# Stepwise editing of a minibinder against a phage tail assembly protein

The target is a phage tail assembly protein from Gammaproteobacteria.

Target sequence: MSEANPMASMEGETQSVSNTGAAVTVKLVKPIRGMAEILLREPSASDLRGVKILDVINMDTMSLEVVVPRLSMNGFTKDDFLNLHPKDMLNIGLQVSGFFAL

Starting binder sequence: EEEEEEEEEEEDEADRELREQLERIYENLLRILREFLEEEEEDGDDDDDEADRQILEALKRHARKMLRFFKSFPQEWARELAKDFEQELKKILN

This is the structural model for those sequences.
Amino acid sequence: MSEANPMASMEGETQSVSNTGAAVTVKLVKPIRGMAEILLREPSASDLRGVKILDVINMDTMSLEVVVPRLSMNGFTKDDFLNLHPKDMLNIGLQVSGFFAL
Amino acid sequence: EEEEEEEEEEEDEADRELREQLERIYENLLRILREFLEEEEEDGDDDDDEADRQILEALKRHARKMLRFFKSFPQEWARELAKDFEQELKKILN
């Protein structure tokens, strides 16, 4: 847990209300703008607008940079995607691709 | 009857495009698997990161899904891809 999230460490008790309610939580190797993790929800039809499913399954970076911000529940942006550590980009791509490789 | 003639298949642009896309996915995934697992083995002591663990689990899960995905196609070329992919996975996991 990074120091960028002092609330979770200071409270220490609380009901962590549905942070894990997201479809996927991806922990970042290198936090971005204070985000130590990215919460992704399942895609809906509108989230895939303009994106080809097979490109997402192939983890095409241009497709991912469009889709990932749409799925983010905690404010992840396209600029954040472009600044991801390569391992984080891979992990996110695998999780997002997994929504469709069924 | 799909064996009716593989020659008819070669004029099917949609099938050809699908084959090319799946072959790219196949090659891309194997490359990623090999590079990641070889790096992890080389950096063995430094992979205590939770992210590396999550990535490894995701890679294994994704590889299984892709194997099933390739097997789901009726074309013989897709079966060959699945067979080759399964053999490569066995080598990598060994």

All structures and outcomes described here are computational predictions, and none has been tested by experiment.

## The faces of helices 1 and 2

Round 1 tests I55W. With this edit, the binder is predicted to grip the target less well than its parent, the starting design. I55, on binder helix 2, packs against target K87 and N91, whereas the tryptophan variant has no reliable bound position. The indole ring is probably too bulky for this site. I55 is retained.

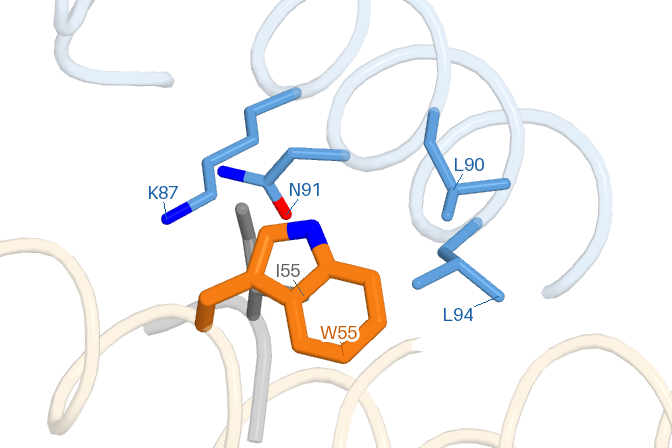
Binder edit I55W near target K87, L90, N91 and L94, with the old side chain in gray, the new one in orange and target residues in blue. The close-ups each come from a single predicted structure, whose polar contacts are dashed; the text goes by what most predictions agree on, which may be fewer bonds.

Round 2 tests R24E, and the predicted verdict on binding is an improvement. On binder helix 1, both the arginine and the glutamate only graze target N58, so direct contacts do not explain the gain. Removing a positive charge from the rim of the interface may help. The R24E variant becomes the parent.

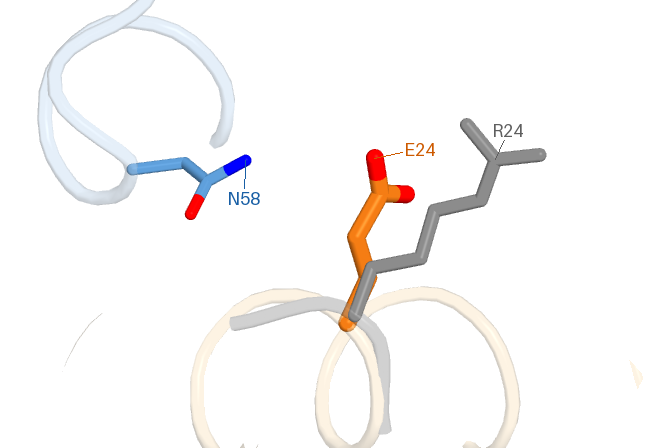
Binder edit R24E beside target N58.

Round 3 combines Q54D, L59A and K90E. This variant is expected to bind far less tightly than the parent. On binder helix 2, L59 rests against target L94 and Q54 brushes target K27 and N91, while K90 on helix 3 makes no lasting contact. The edited binder cannot be placed with confidence. Reduced hydrophobic packing could contribute, but the three effects cannot be separated, and none of the edits is kept.

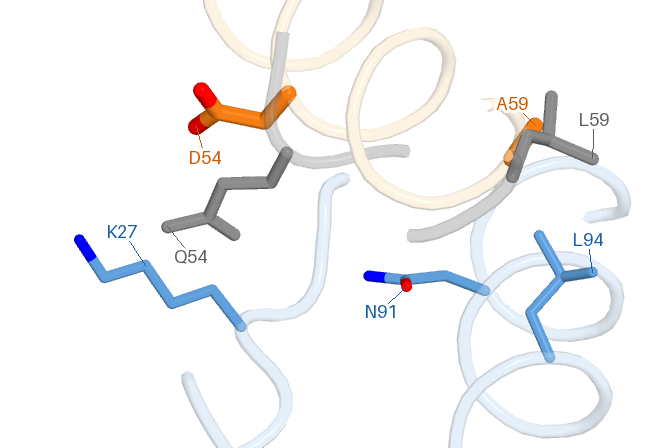
Binder edits L59A and Q54D with target K27, N91 and L94.

Round 4 introduces I32Y, A58Y and M66D. Following these edits, the modelled complex is much less stable. In the parent, binder I32, A58 and M66 meet target L90, L94 and I57, respectively, all nonpolar pairings. No dependable pose emerges for the variant. The tyrosines may crowd the interface, and aspartate would be costly to bury against isoleucine, although no single cause is isolated. The parent stands.

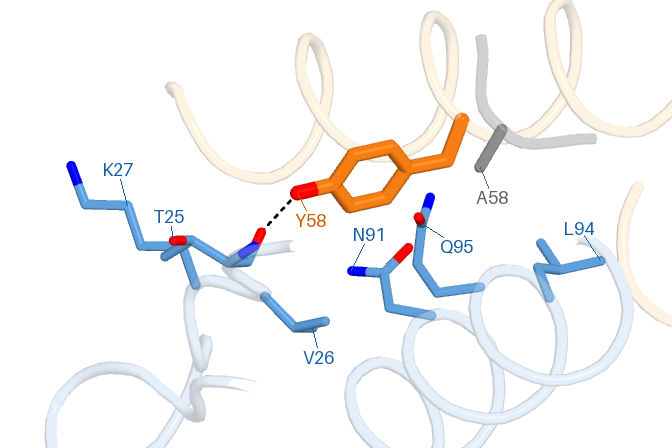
Binder edit A58Y with target K27, N91, L94, Q95 and their neighbours.

Round 5 makes D12S, E24Q and Q54E, giving a variant predicted to associate about as readily as the parent. Binder loop position 12 has no steady contact in either form, and position 24 still grazes target N58. Position 54 gives up its faint contacts with target K27 and N91, and binder A51 no longer packs against target V29. These peripheral contacts, and the negative charge at 24, appear dispensable. The parent is unchanged.

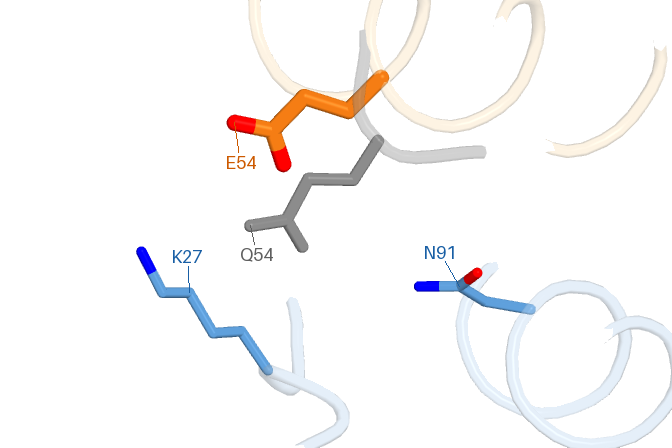
Binder edit Q54E near target K27 and N91.

## Helix 1 and the surface around target N58

Round 6 tests N28L. According to the prediction, it makes the binder far worse at holding the target. Binder N28 hydrogen-bonds to both the backbone and the side chain of target N58. Leucine is similar in size but its side chain can form neither bond, and the variant lacks a well-defined binding mode. This suggests that the amide helps fix helix 1 in register. N28 stays.

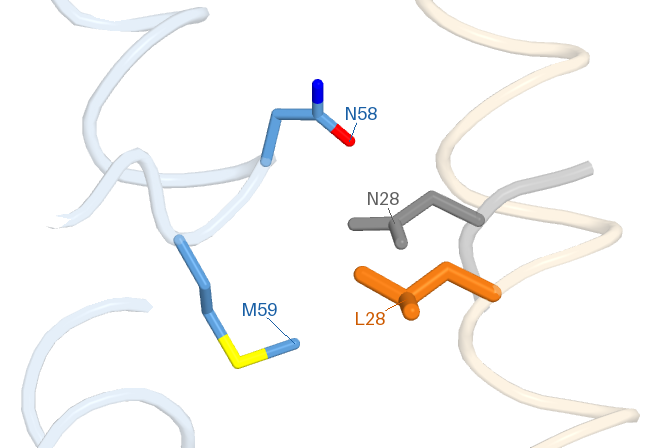
Binder edit N28L beside target N58 and M59.

Round 7 pairs L22F with I32L. With these edits, the computed grip on the target is much weaker. In the parent, binder L22 has no steady target contact and I32 lies against target L90; the variant's placement is uncertain. Both edits preserve hydrophobicity, so a change in shape, from the added ring or the shifted branch, is the likelier cause. Neither is carried forward.

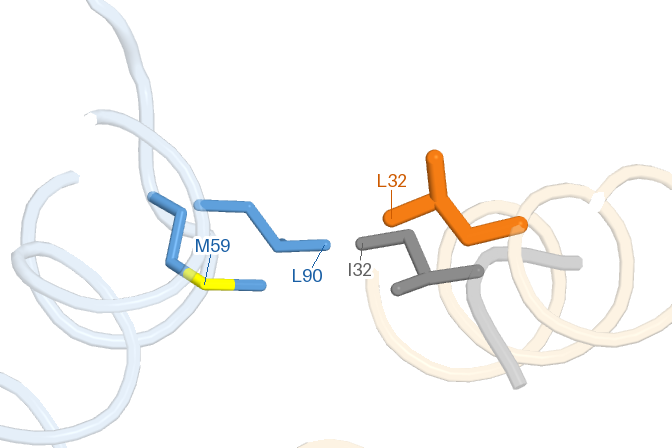
Binder edit I32L near target M59 and L90.

Round 8 tests I25E and A58V, and the modelled verdict is a large loss of binding. Binder I25 sits against target I57 and N58, and binder A58 against target L94. After the edits, no trustworthy complex is obtained. Glutamate would bring charge against a nonpolar side chain, while valine is bulkier than alanine and less suited to a helix. Either could be responsible, and both are dropped.

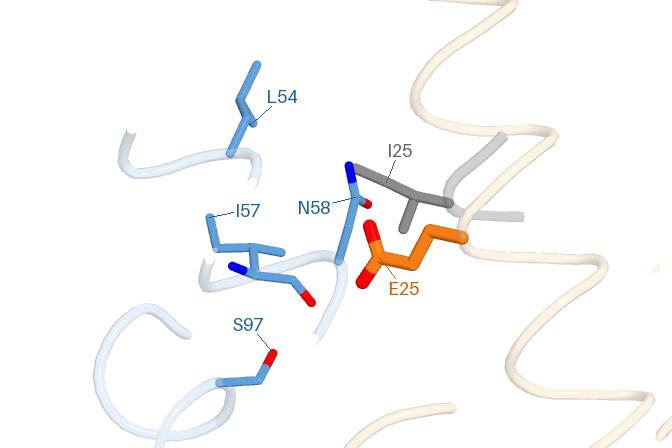
Binder edit I25E with target L54, I57, N58 and S97.

## The interface rim and neighbouring positions

Round 9 combines D48Y, Q54D and E86A. The variant is predicted to bind more tightly than the parent. On binder helix 2, D48 skims target V29 and Q54 skims target K27 and N91, but neither replacement holds a steady contact. Binder position 86, on helix 3, has none before or after, and binder A51 loses its packing against target V29. The contacts thus leave the gain unexplained. All three edits enter the parent.

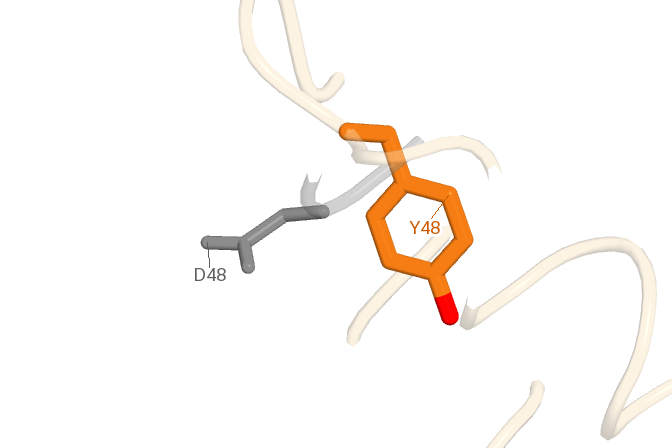
Binder edit D48Y, with the old binder superimposed on the new pose and no target residue close enough to draw.

Round 10 tests D12S alone. Following this edit, the computed complex is about as stable as before. Neither aspartate nor serine engages the target from this binder loop, in keeping with round 5. Binder N28 gains packing against target N58, without evident benefit. The parent keeps D12.

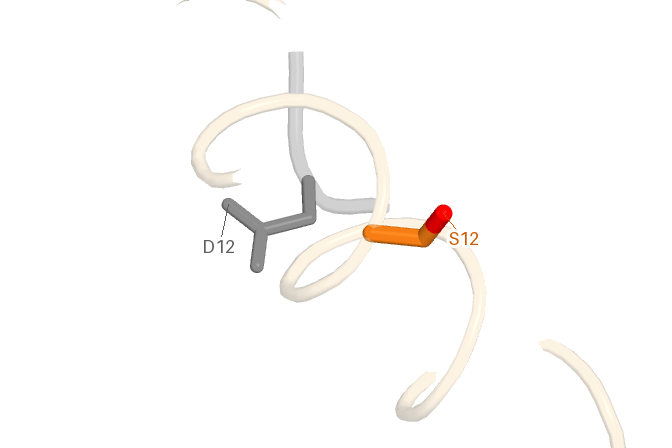
Binder edit D12S, with no target residue within drawing distance.

Round 11 introduces E24K, N28F and A58Y, and the variant is expected to associate far less readily than the parent. Before the edits, binder E24 grazes target N58, binder N28 hydrogen-bonds to it, and binder A58 lightly touches target N91, L94 and Q95. Afterwards there is no reliable pose. Phenylalanine cannot replace the amide's bonds, which echoes round 6, but the positive charge at 24 or the bulk at 58 may also matter. The edits are discarded.

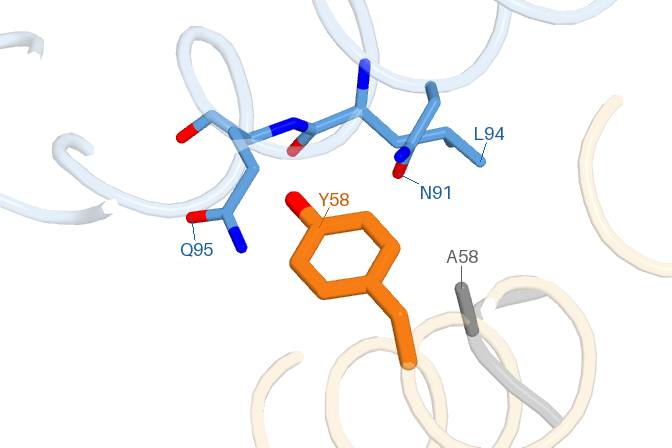
Binder edit A58Y facing target N91, L94 and Q95.

Round 12 tests D52N, which according to the prediction makes the binder better at holding the target. On binder helix 2, the aspartate's salt bridge to target K87 becomes a hydrogen bond from asparagine. Binder Y48 now also packs against that lysine, and binder N28 against target N58. A neutral amide may keep the polar link at a lower cost of shedding water, while tyrosine can cover the lysine's hydrocarbon stem. D52N is carried forward.

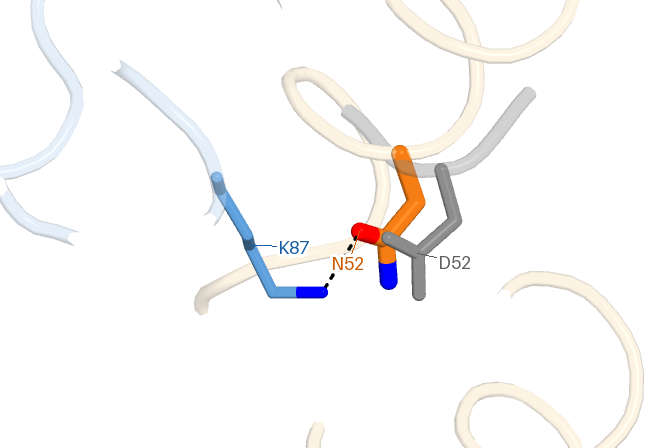
Binder edit D52N beside target K87.

## The nonpolar surface at target L54, I57 and L94

Round 13 tests L59A alone. With this edit, the binder is predicted to grip the target far less well. Binder L59 packs against target L94, which alanine scarcely reaches. Elsewhere, binder I25 gains packing with target I57 and binder F36 with target L90, while binder N28 loses its packing with target N58. In this parent, the helices seem to resettle without compensating for the missing leucine. The edit is not kept.

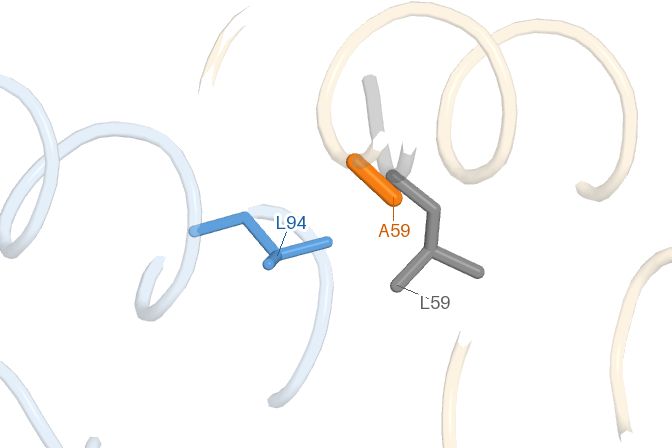
Binder edit L59A opposite target L94.

Round 14 tests L18I, and the computed verdict is much poorer binding. L18, on binder helix 1, only brushes target L54, and isoleucine makes no steady contact; binder I25 meanwhile gains packing with target I57. These small changes hardly account for so large a loss. The β-branched side chain may disturb the helix or the binder's internal packing. L18 remains.

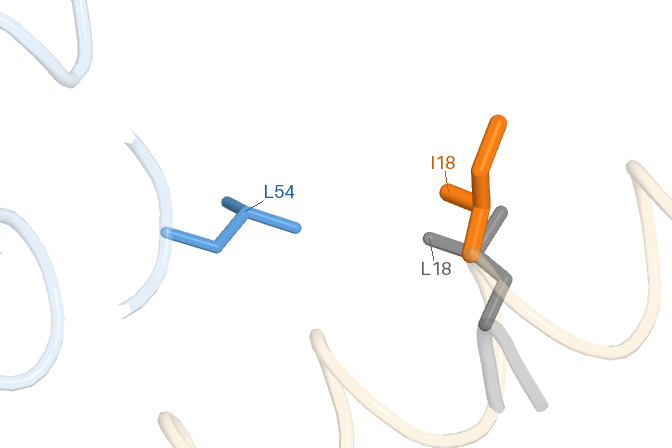
Binder edit L18I near target L54.

Round 15 pairs I25P with R61A. The variant is expected to bind much less tightly than the parent. Binder I25 packs against target N58, whereas R61 on helix 2 has no lasting target contact. The edited binder has no credible bound position. Proline lacks a backbone NH and tends to kink a helix from within, making it the likelier cause, though it is not tested alone. The parent is retained.

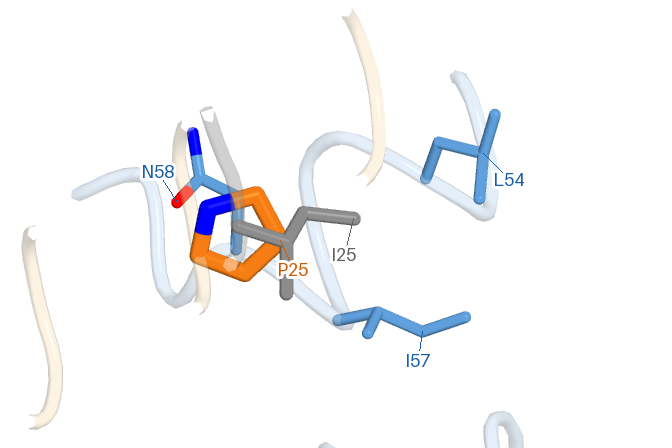
Binder edit I25P with target L54, I57 and N58.

## The ends of helix 1 and the adjoining binding face

Round 16 introduces E6A, E7D and E13P. Following these edits, the predicted complex is more stable. Binder positions 6 and 7 lie in the N-terminal loop and 13 at the start of helix 1. None steadily touches the target before or after, so contacts offer no explanation. Proline is often well accommodated in a helix's first turn, and reduced negative charge could also play a part. All three edits pass to the parent.

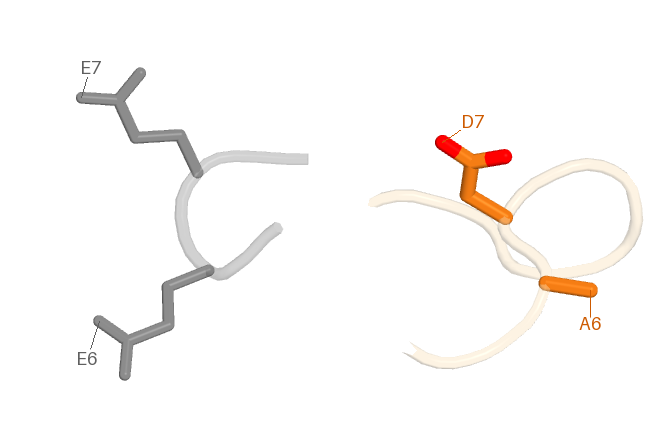
Binder edits E6A and E7D, with the old binder overlaid on the new pose and no target residue near enough to show.

Round 17 combines E40V and L59A, giving a variant predicted to associate far more readily than the parent. Binder position 40, late in helix 1, has no steady target contact in either form, and position 59 again goes from packing against target L94 to grazing it. Binder E39 and D43 gain salt bridges to target K87, while binder I32 loses its packing with target L90.

The new salt bridges suggest a shift that brings the end of helix 1 toward the lysine. The contrast with round 13 implies that the effect of L59A depends on its surroundings. E40V is not tested alone, however, and the parent has also acquired the round 16 edits, so neither edit can take sole credit. Both are carried forward.

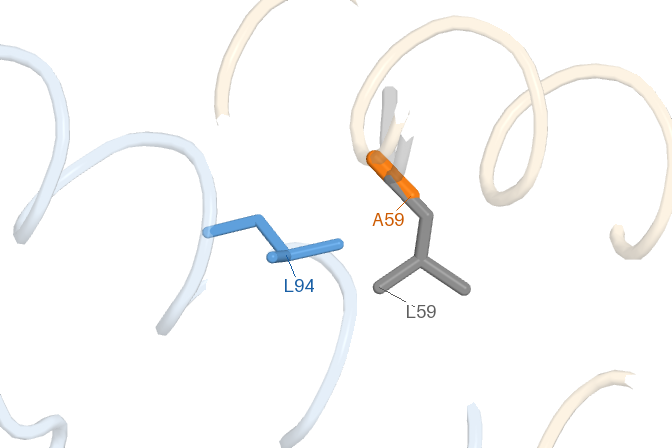
Binder edit L59A alongside target L94.

Round 18 tests R19K and L22F. According to the prediction, they leave the binder far worse at holding the target. On binder helix 1, position 19 remains without a steady contact, while F22 packs against target L54, which leucine only skimmed. Binder I32 also regains its packing with target L90. The added contacts do not explain the loss. The ring, also present in round 7, may strain the fold or pose, but an effect of R19K is not excluded. The parent stands.

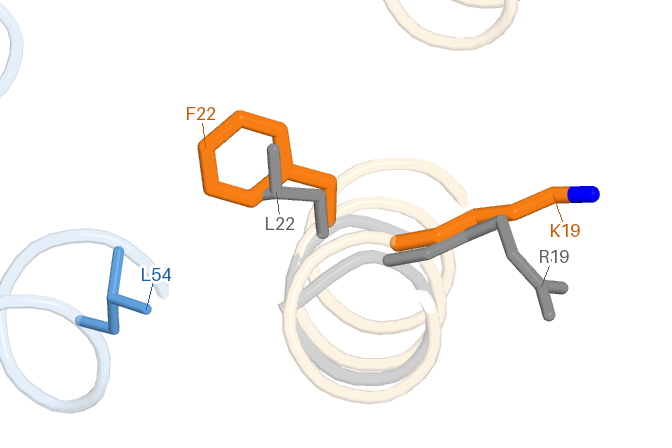
Binder edits L22F and R19K near target L54.

Round 19 pairs N28Q with Y48F. With these edits, the modelled grip is much weaker. In the parent, binder N28 hydrogen-bonds to and packs against target N58, and binder Y48 lies against target V29, H85 and K87. The variant cannot be positioned reliably. Glutamine's extra methylene may misplace the amide, consistent with the other replacements at 28, although losing the tyrosine hydroxyl may contribute. Neither edit is kept.

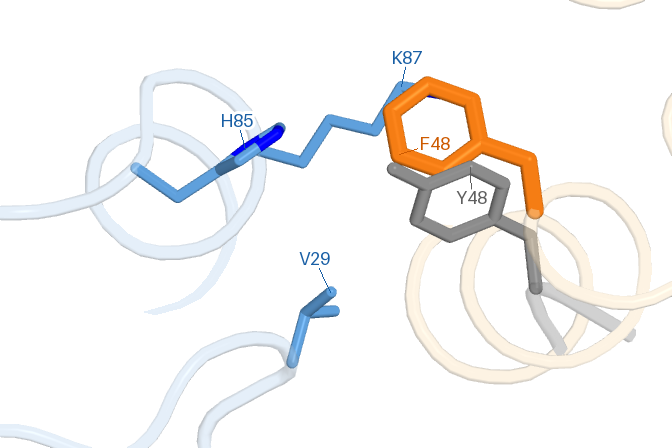
Binder edit Y48F with target V29, H85 and K87.

## The interface as a whole

The best design overall is the round 17 variant, which has a confidently modelled interface and is predicted to bind far better than the start. It carries E6A, E7D, E13P, R24E, E40V, D48Y, D52N, Q54D, L59A and E86A.

Final binder sequence: EEEEEADEEEEDPADRELREQLEEIYENLLRILREFLEEVEEDGDDDYDEANRDILEAAKRHARKMLRFFKSFPQEWARELAKDFAQELKKILN

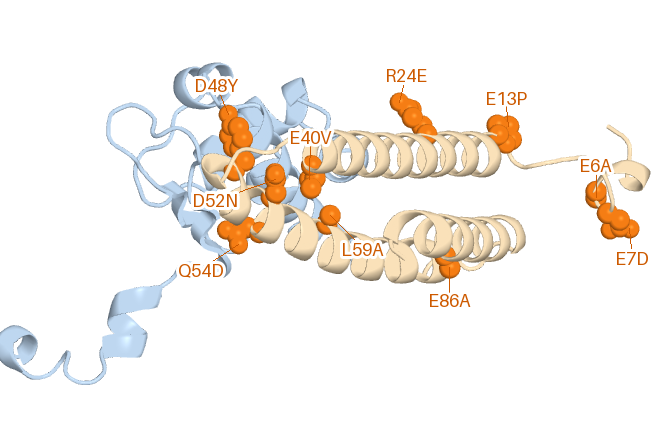
The final complex, with the target in pale blue, the binder in pale orange and side chains that differ from the start as orange spheres.

The predictions favor a binder that covers the target's nonpolar helical surface with closely fitting side chains. Binder I25, M66 and F69 meet target I57, with Q21, I25 and F69 also covering target L54. Binder F36 and I55 meet target L90. Binder H62 packs against target L94 and hydrogen-bonds to target S97, and binder K65 rests on target G98.

They also favor specific polar partners. Target N58 is best served by asparagine at binder position 28, since every variant replacing it fares far worse. Target K87 receives a hydrogen bond from binder N52, preferred over aspartate, along with salt bridges from binder E39 and D43 and packing from binder Y48 and I55. Binder E50 pairs with target K27. At binder position 24, glutamate or glutamine appears preferable to arginine.

In the binder, the predictions disfavor tryptophan at 55 and isoleucine at 18. Combined edits give less certain warnings against charge or proline at 25, phenylalanine at 22, replacement of I32, larger residues at 58 and aspartate at 66. Alanine at 59 is favored only alongside V40 in the final background. Several favored edits make no steady target contact, so positions outside the binding face also deserve attention, and more contact alone does not ensure better predicted binding.